Interviewer: A phenylalanine on a loop is the only aromatic residue in this otherwise mostly helical site. It belongs to a serine/threonine protein kinase from an Acidiferrobacteraceae bacterium, possibly a single domain of it, and the binder is an 84-residue minibinder.

The target sequence is MAKDKLNKIERFTGLFDLPGEGFVAQIRNGVDTRLYDRQGLQHLIVKRKKTGEDFEALDNALAQINILVEVGRAVNI

The starting binder is SPDENVDYSEVVKTLEDLLEALESGKMSVEEVMDKIIELLESVGKYVAANIAKQLKEAGASKKIVIHLIKALLEWFNVLRMADQ

A model of the two together, with the target as the first chain:
């Protein structure tokens, strides 16, 4: 079997709307927990795609943030 | 990778065509939502497809669907640019 690139599986485990900060996604990888805003997700997804690394959790988080931002604009002002 | 063999330029084109069809009245809101869900499932974006299903079930307005398409375009453009 070819050597696996990653031994860890990231999970999208939370989404928070922080006042003054905007939406941030919580990504858990085992005991590690990290928070990414939309720009951070975009940059990391691009990097992961170019290196062939897994980005599924980041991708789902970005999709959800983008939908919330745009749909929120539609129902506000 | 899970998005291997997805042509994101084609996904973007399809979304742009759906937006034009919705705005011109050539397709109803429900028809556009069905096509969005079908597109997302066809490229393996099942979380986004479920969100689109929830919006359809909730009776999303034309305005909401226009903004949904714009959000999807921003997302897929990131994926498309990563392929460059």
């Amino acid at each position: 079997m070819a050597k696996d690139k990653l031994n860890k599986i990231e999970r999208f485990t939370g989404l928070f709307d922080l006042p003054g900060e905007g939406f941030v996604a919580q990504i858990r990888n085992g005991v590690d927990t990290r928070l990414y805003d939309r720009q951070g997700l975009q940059h990391l997804i691009v990097k992961r795609k170019k290196t062939g690394e897994d980005f599924e959790a980041l991708d789902n988080a970005l999709a959800q943030i983008n939908i919330l931002v745009e749909v929120g604009r539609a129902v506000n002002i | 990778s899970p998005d291997e063999n997805v042509d994101y330029s084609e996904v973007v084109k399809t979304l742009e065509d759906l937006l034009e069809a919705l705005e011109s009245g050539k397709m109803s809101v429900e028809e556009v939502m069905d096509k969005i869900i079908e597109l997302l499932e066809s490229v393996g974006k099942y979380v986004a497809a479920n969100i689109a299903k929830q919006l359809k079930e909730a009776g999303a307005s034309k305005k909401i669907v226009i903004h949904l398409i714009k959000a999807l375009l921003e997302w897929f453009n990131v994926l498309r640019m990563a392929d460059q």

How do they fit together?

Designer: Every structure and outcome here is computed, with no laboratory measurement behind it. The binder's fourth helix makes most of the contact, running from target Ala74 past Ile67 and Asp59 to Lys49. Its third helix meets target Asn60, Gln64 and Ile67, and binder Asp3 rests on that phenylalanine, Phe55. Each mutant is compared with the template, meaning the best design so far.

Interviewer: After His67Arg, does the binder attach better?

Designer: No, it is predicted to attach far less well. Binder His67, on the fourth helix, hydrogen-bonds to both the side chain and backbone of target Glu70. Arginine still lies against Glu70 and Ala74 but trades those bonds for a salt bridge. Opposite charge apparently cannot replace well-placed hydrogen bonds.

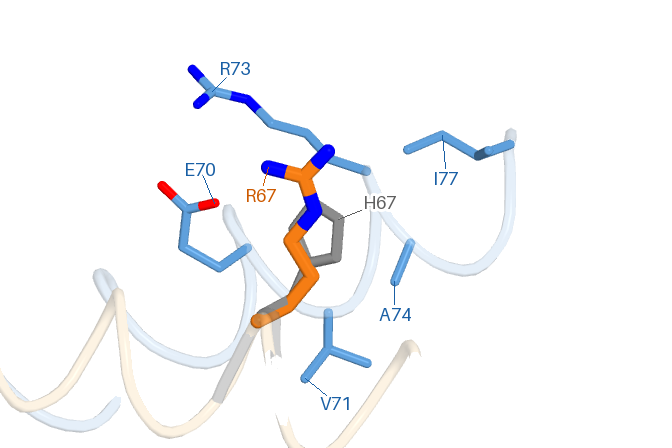
His67Arg beside target Glu70, Arg73 and Ala74, with the old side chain gray, the new one orange and target residues blue. The close-ups each come from a single predicted structure, whose polar contacts are dashed; only those that persist from model to model count as bonds in the text.

Interviewer: Is Ala48His expected to increase affinity?

Designer: No, a large decrease is expected. Binder Ala48, on the third helix, has no steady contact with the target. Histidine reaches target Asn60 and Ala63, but its ring may crowd the space between the proteins.

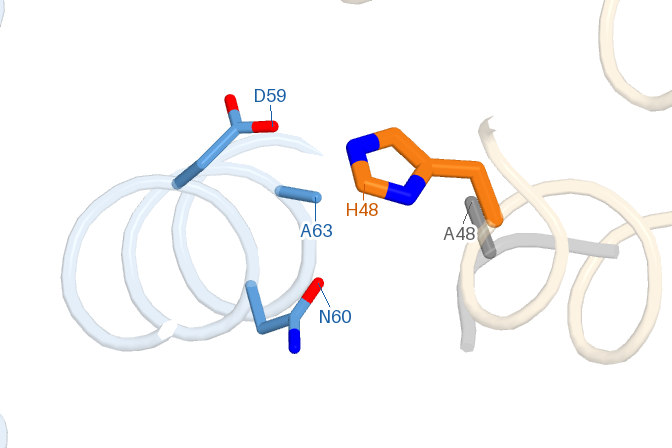
Ala48His with target Asp59, Asn60 and Ala63.

Interviewer: Does His67Tyr make this a weaker binder?

Designer: Yes, weaker in the prediction. Tyrosine keeps contact with target Glu70 and Ala74 and adds Arg73, but the hydrogen bonds to Glu70 disappear again. Those seem to matter more than having an aromatic ring.

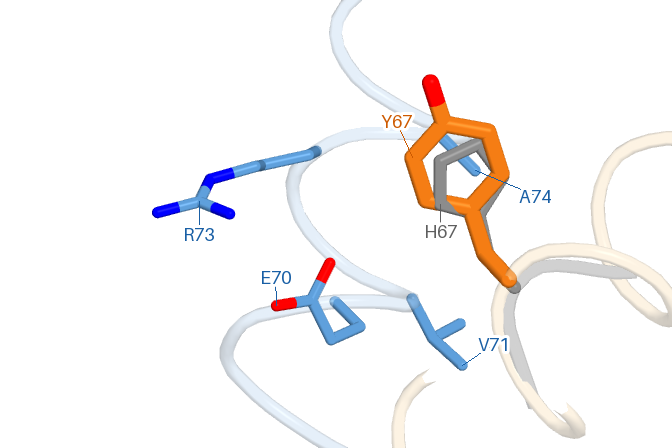
His67Tyr with target Glu70, Arg73 and Ala74.

Interviewer: How's binding affected by Leu68Met?

Designer: Negatively, as modelled. Binder Leu68, on the fourth helix, sits against target Ile67, whereas methionine loses that contact and only grazes Val71. Both are hydrophobic, so leucine's branched shape is probably the better fit.

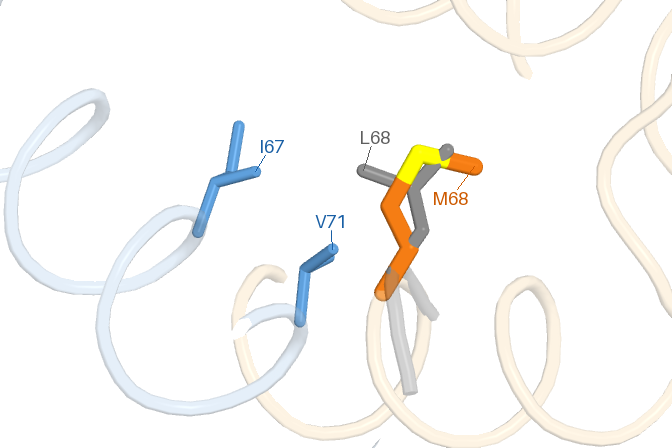
Leu68Met with target Ile67 and Val71.

Interviewer: How does Leu79Trp fare against the template?

Designer: It is predicted to fare far worse. Binder Leu79, late in the fourth helix, lightly brushes target Ile45, Lys49, Phe55 and Asp59. With tryptophan, no reliable arrangement of the complex emerges. The large ring may not fit, though there is no trustworthy structure to confirm that.

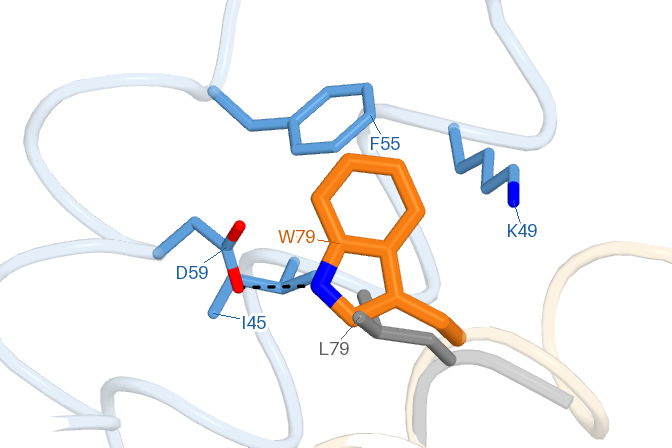
Leu79Trp with target Ile45, Lys49, Phe55 and Asp59.

Interviewer: If I drop Trp75Tyr, do I miss a better binder?

Designer: No, predicted binding declines sharply. Binder Trp75, on the fourth helix, hydrogen-bonds to target Asp59 and lies over Asp59, Leu62 and Ala63. Tyrosine keeps all of that, while binder Ala71 loses touch with target Asn66. The contacts hardly explain so large a fall, though tryptophan's shape may count.

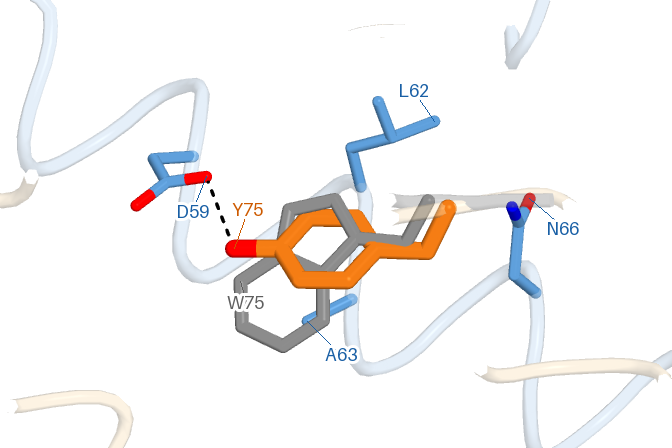
Trp75Tyr with target Asp59, Leu62, Ala63 and Asn66.

Interviewer: Does Trp75Phe attach better than the template?

Designer: No, the modelled attachment is much poorer. Phenylalanine covers the same target residues but has no donor for Asp59. That cannot be the whole explanation, because tyrosine keeps the bond and also falls a long way.

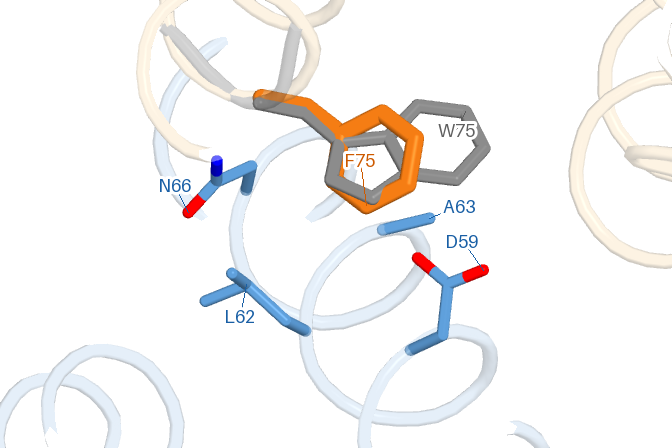
Trp75Phe with target Asp59, Leu62, Ala63 and Asn66.

Interviewer: Should we expect higher affinity from Ala71Gly?

Designer: Yes, an increase is expected, and this mutant becomes the template. Binder Ala71, midway along the fourth helix, presses on target Asn66, Ile67 and Glu70. Glycine only skims Asn66 and Glu70, while binder Lys70 gains contact with target Glu70. Glycine usually costs helix stability, but losing the methyl group may let the helices settle together.

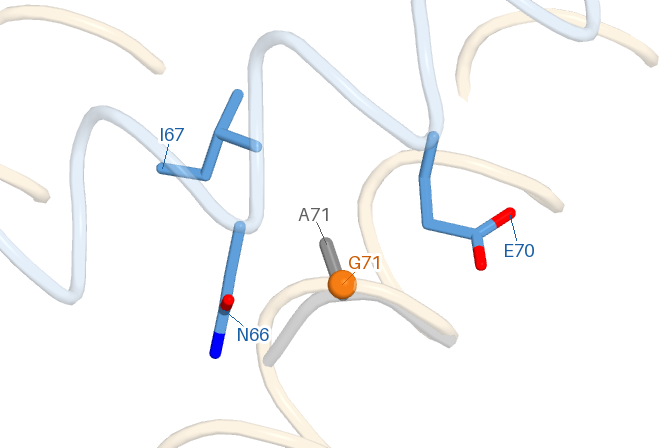
Ala71Gly with target Asn66, Ile67 and Glu70.

Interviewer: Does Trp75Gln weaken the new template?

Designer: Yes, binding is computed to be weaker. In this template, binder Trp75 also touches target Asn66. Glutamine hydrogen-bonds to the side chains of Asp59 and Asn66 and the backbone of Asp59 and Ala63, and still touches Leu62 and Ala63. Binder Tyr8 and Leu79 also gain contact with target Lys49 and Phe55, respectively. Even so, these gains seem not to repay the loss of tryptophan's broad surface.

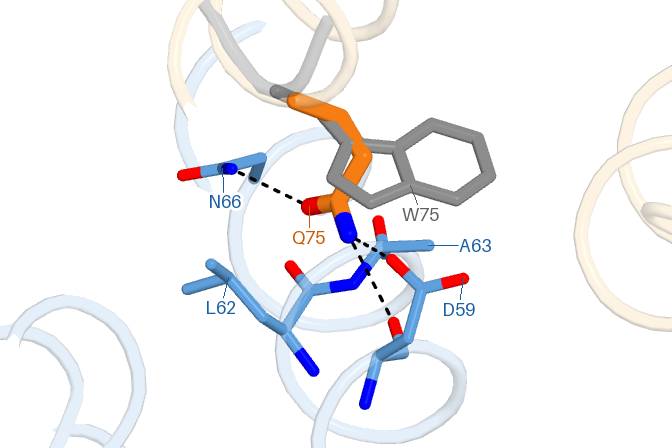
Trp75Gln with target Asp59, Leu62, Ala63 and Asn66.

Interviewer: How does Trp75Phe affect binding now that Gly71 is in place?

Designer: Very negatively, by prediction. Phenylalanine touches target Asp59, Leu62, Ala63 and Asn66 as tryptophan does, but lacks the hydrogen bond. It falls further than glutamine, so aromatic character alone is not enough. Tryptophan probably supplies both the shape and the donor that suit this spot.

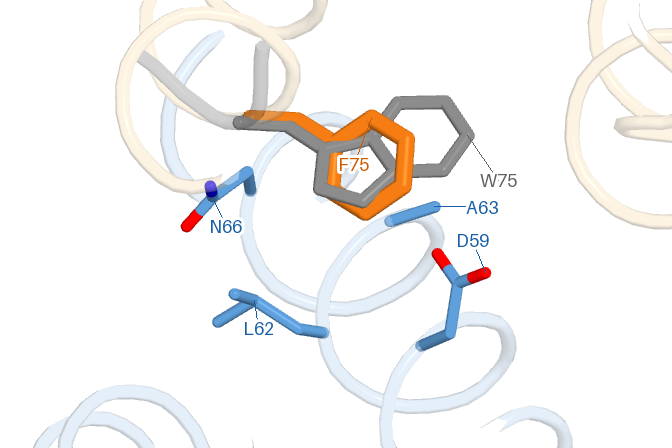
Trp75Phe in the Gly71 template, with target Asp59, Leu62, Ala63 and Asn66.

Interviewer: How does Ala48Met compare with the template?

Designer: It fares worse in the prediction. Unlike alanine, methionine reaches target Ala63 and Ile67, and binder Trp75 gains a hydrogen bond to the backbone of target Asp59. However, binder Ile51 loses its contact with Ile67. As with histidine, extra bulk here may disturb the existing fit.

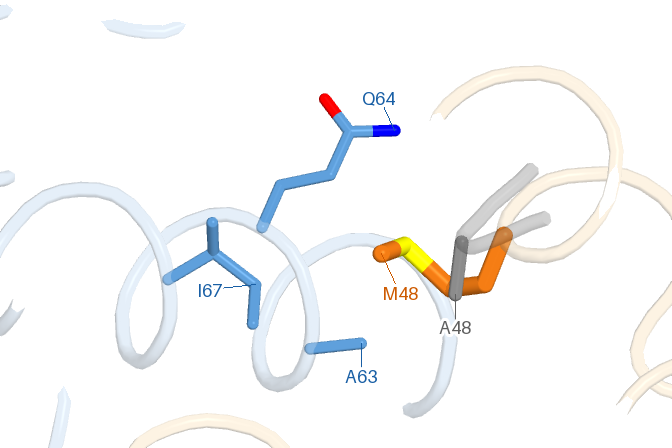
Ala48Met with target Ala63, Gln64 and Ile67.

Interviewer: Would leaving out Leu79Asn mean missing a better binder?

Designer: No, predicted binding drops steeply, and the complex has no dependable structure. Leucine's light contacts near target Ile45 and Phe55 give little warning of this. Since both a larger and a polar replacement do badly, I infer that the position needs a medium-sized hydrophobic residue.

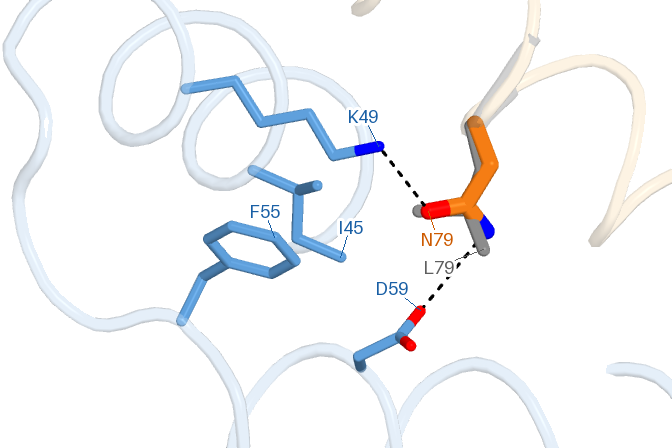
Leu79Asn with target Ile45, Lys49, Phe55 and Asp59.

Interviewer: Does the binder attach better with Leu72Ala?

Designer: No, it is predicted to attach less well. Binder Leu72, on the fourth helix, leans on target Ile67. Alanine makes no lasting contact, and binder Ile51 loses Ile67 too. Shortening the side chain probably loosens the hydrophobic cluster around that residue.

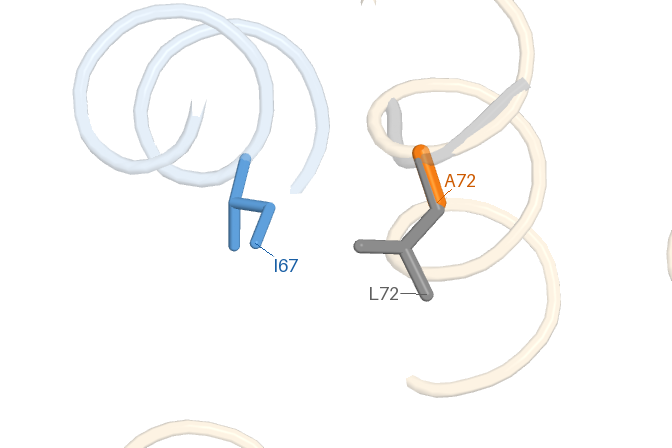
Leu72Ala with target Ile67.

Interviewer: Is Leu72Arg expected to raise affinity?

Designer: No, a large decrease is expected, and the binder cannot be placed with confidence. A long, charged side chain is probably a poor substitute for leucine against hydrophobic target Ile67. Together with alanine, this suggests a need for nonpolar bulk.

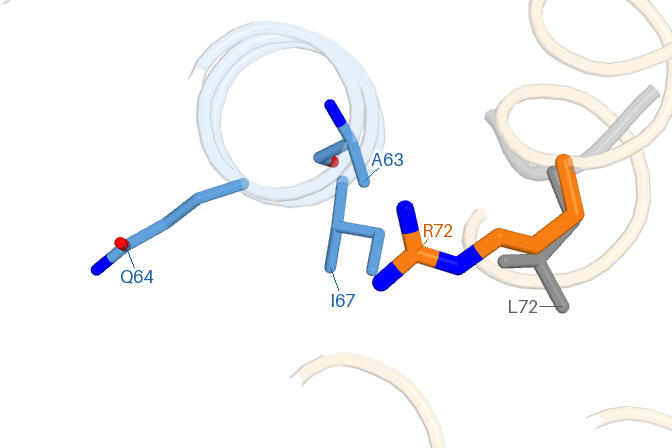
Leu72Arg laid onto the earlier design's pose, with target Ala63, Gln64 and Ile67.

Interviewer: Is the His67Glu mutant a weaker binder?

Designer: Yes, much weaker as modelled. Glutamate still touches target Glu70 and Ala74, but loses histidine's hydrogen bonds and puts negative charge beside Glu70, where repulsion is likely. Binder Lys70 also loses target Glu70, and binder Asp3 loses target Phe55.

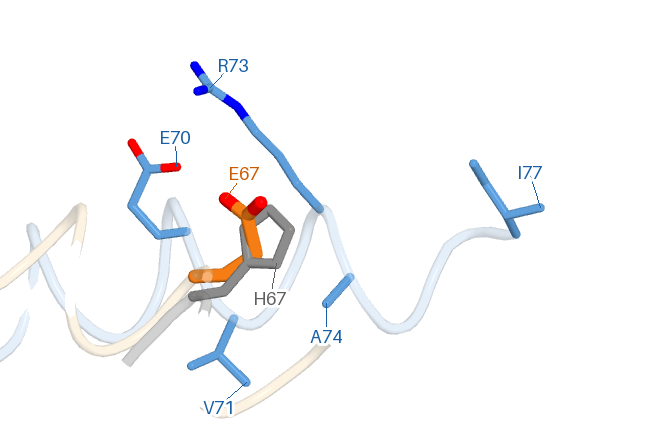
His67Glu with target Glu70, Arg73 and Ala74.

Interviewer: What does Val47Asn do to binding?

Designer: The predicted effect is positive, so it joins Gly71 in the template. Binder residue 47, on the third helix, touches target Asn60 both before and after, with no new hydrogen bond. The contacts don't explain the gain, though an amide may be a better neighbour for polar Asn60 than valine is.

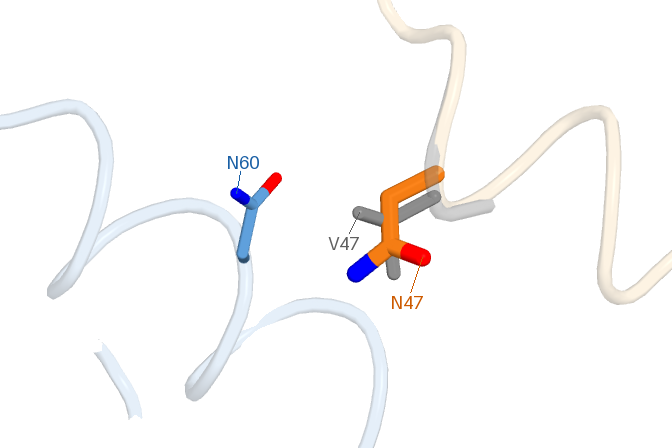
Val47Asn with target Asn60.

Interviewer: How does Leu55Tyr fare against that template?

Designer: It is predicted to fare better, and it is carried forward. Binder Leu55, on the third helix, makes no consistent contact, whereas tyrosine reaches target Ile67 and Val71. Binder Ile51 gives up Ile67, but the ring's coverage of this hydrophobic patch plausibly outweighs that loss.

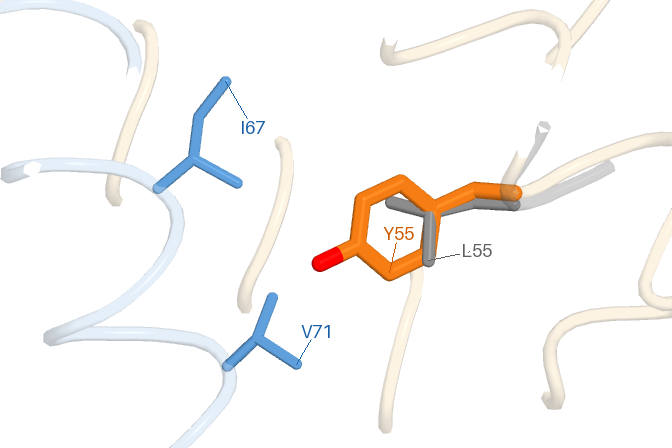
Leu55Tyr with target Ile67 and Val71.

Interviewer: I'm tempted to drop Gly71Gln. Would I miss a better binder?

Designer: No, computed binding declines greatly, and no convincing complex forms. Binder Gly71 lies close to target Asn66, Ile67 and Glu70 while scarcely touching them. Since even alanine does less well than glycine, there is probably no room for glutamine.

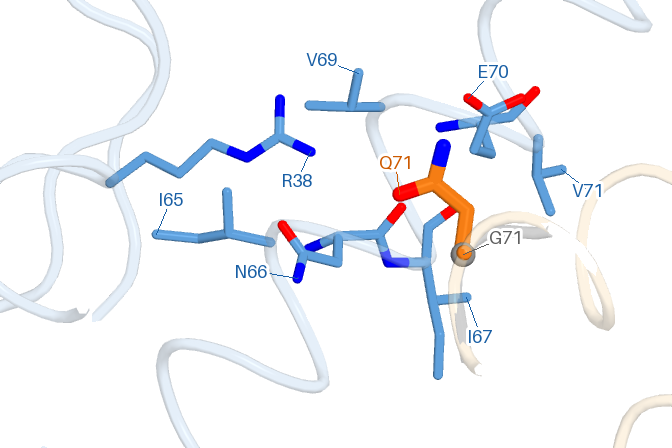
Gly71Gln laid onto the earlier design's pose, with target Asn66, Ile67 and Glu70 among the surrounding residues.

Interviewer: Which design comes out best overall?

Designer: The one carrying Val47Asn+Leu55Tyr+Ala71Gly. It is predicted to bind far better than the starting design, and its interface is modelled with confidence.

Its sequence is SPDENVDYSEVVKTLEDLLEALESGKMSVEEVMDKIIELLESVGKYNAANIAKQYKEAGASKKIVIHLIKGLLEWFNVLRMADQ

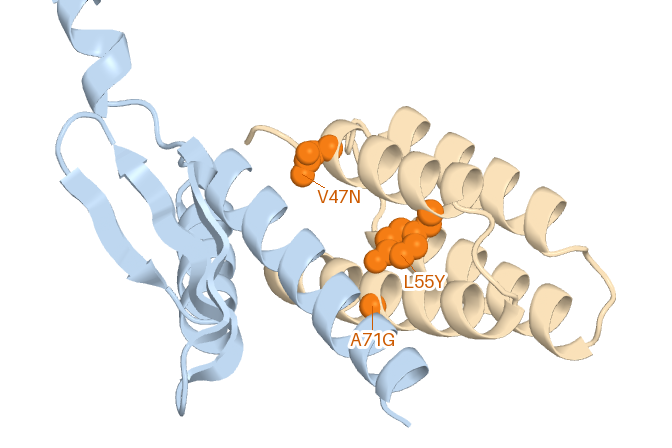
The final complex, with the target pale blue, the binder pale orange and the side chains that differ from the start as orange spheres.

Interviewer: What does this target want from a binder?

Designer: The predictions favor tryptophan at binder position 75, covering target Leu62 and Ala63 while bonding to Asp59, and histidine at 67, hydrogen-bonding to target Glu70. Between them, glycine is preferred at 71. The hydrophobic patch at target Ile67 and Val71 suits binder leucines at 68 and 72 and tyrosine at 55. Binder position 79 does best as leucine, 48 as alanine, and 47 as asparagine beside target Asn60.

Salt bridges link binder Asp3 and Asp83 to target Lys49, binder Lys45 to target Asp59, and binder Glu74 to target Arg38, although no mutant tests them directly.

The predictions argue against bulk at binder positions 48 and 71, charge at 67 or 72, a much larger or polar residue at 79, and smaller rings at 75. They also disfavor adding contacts at the expense of fit, since several substitutions reach more of the target and still lower predicted binding.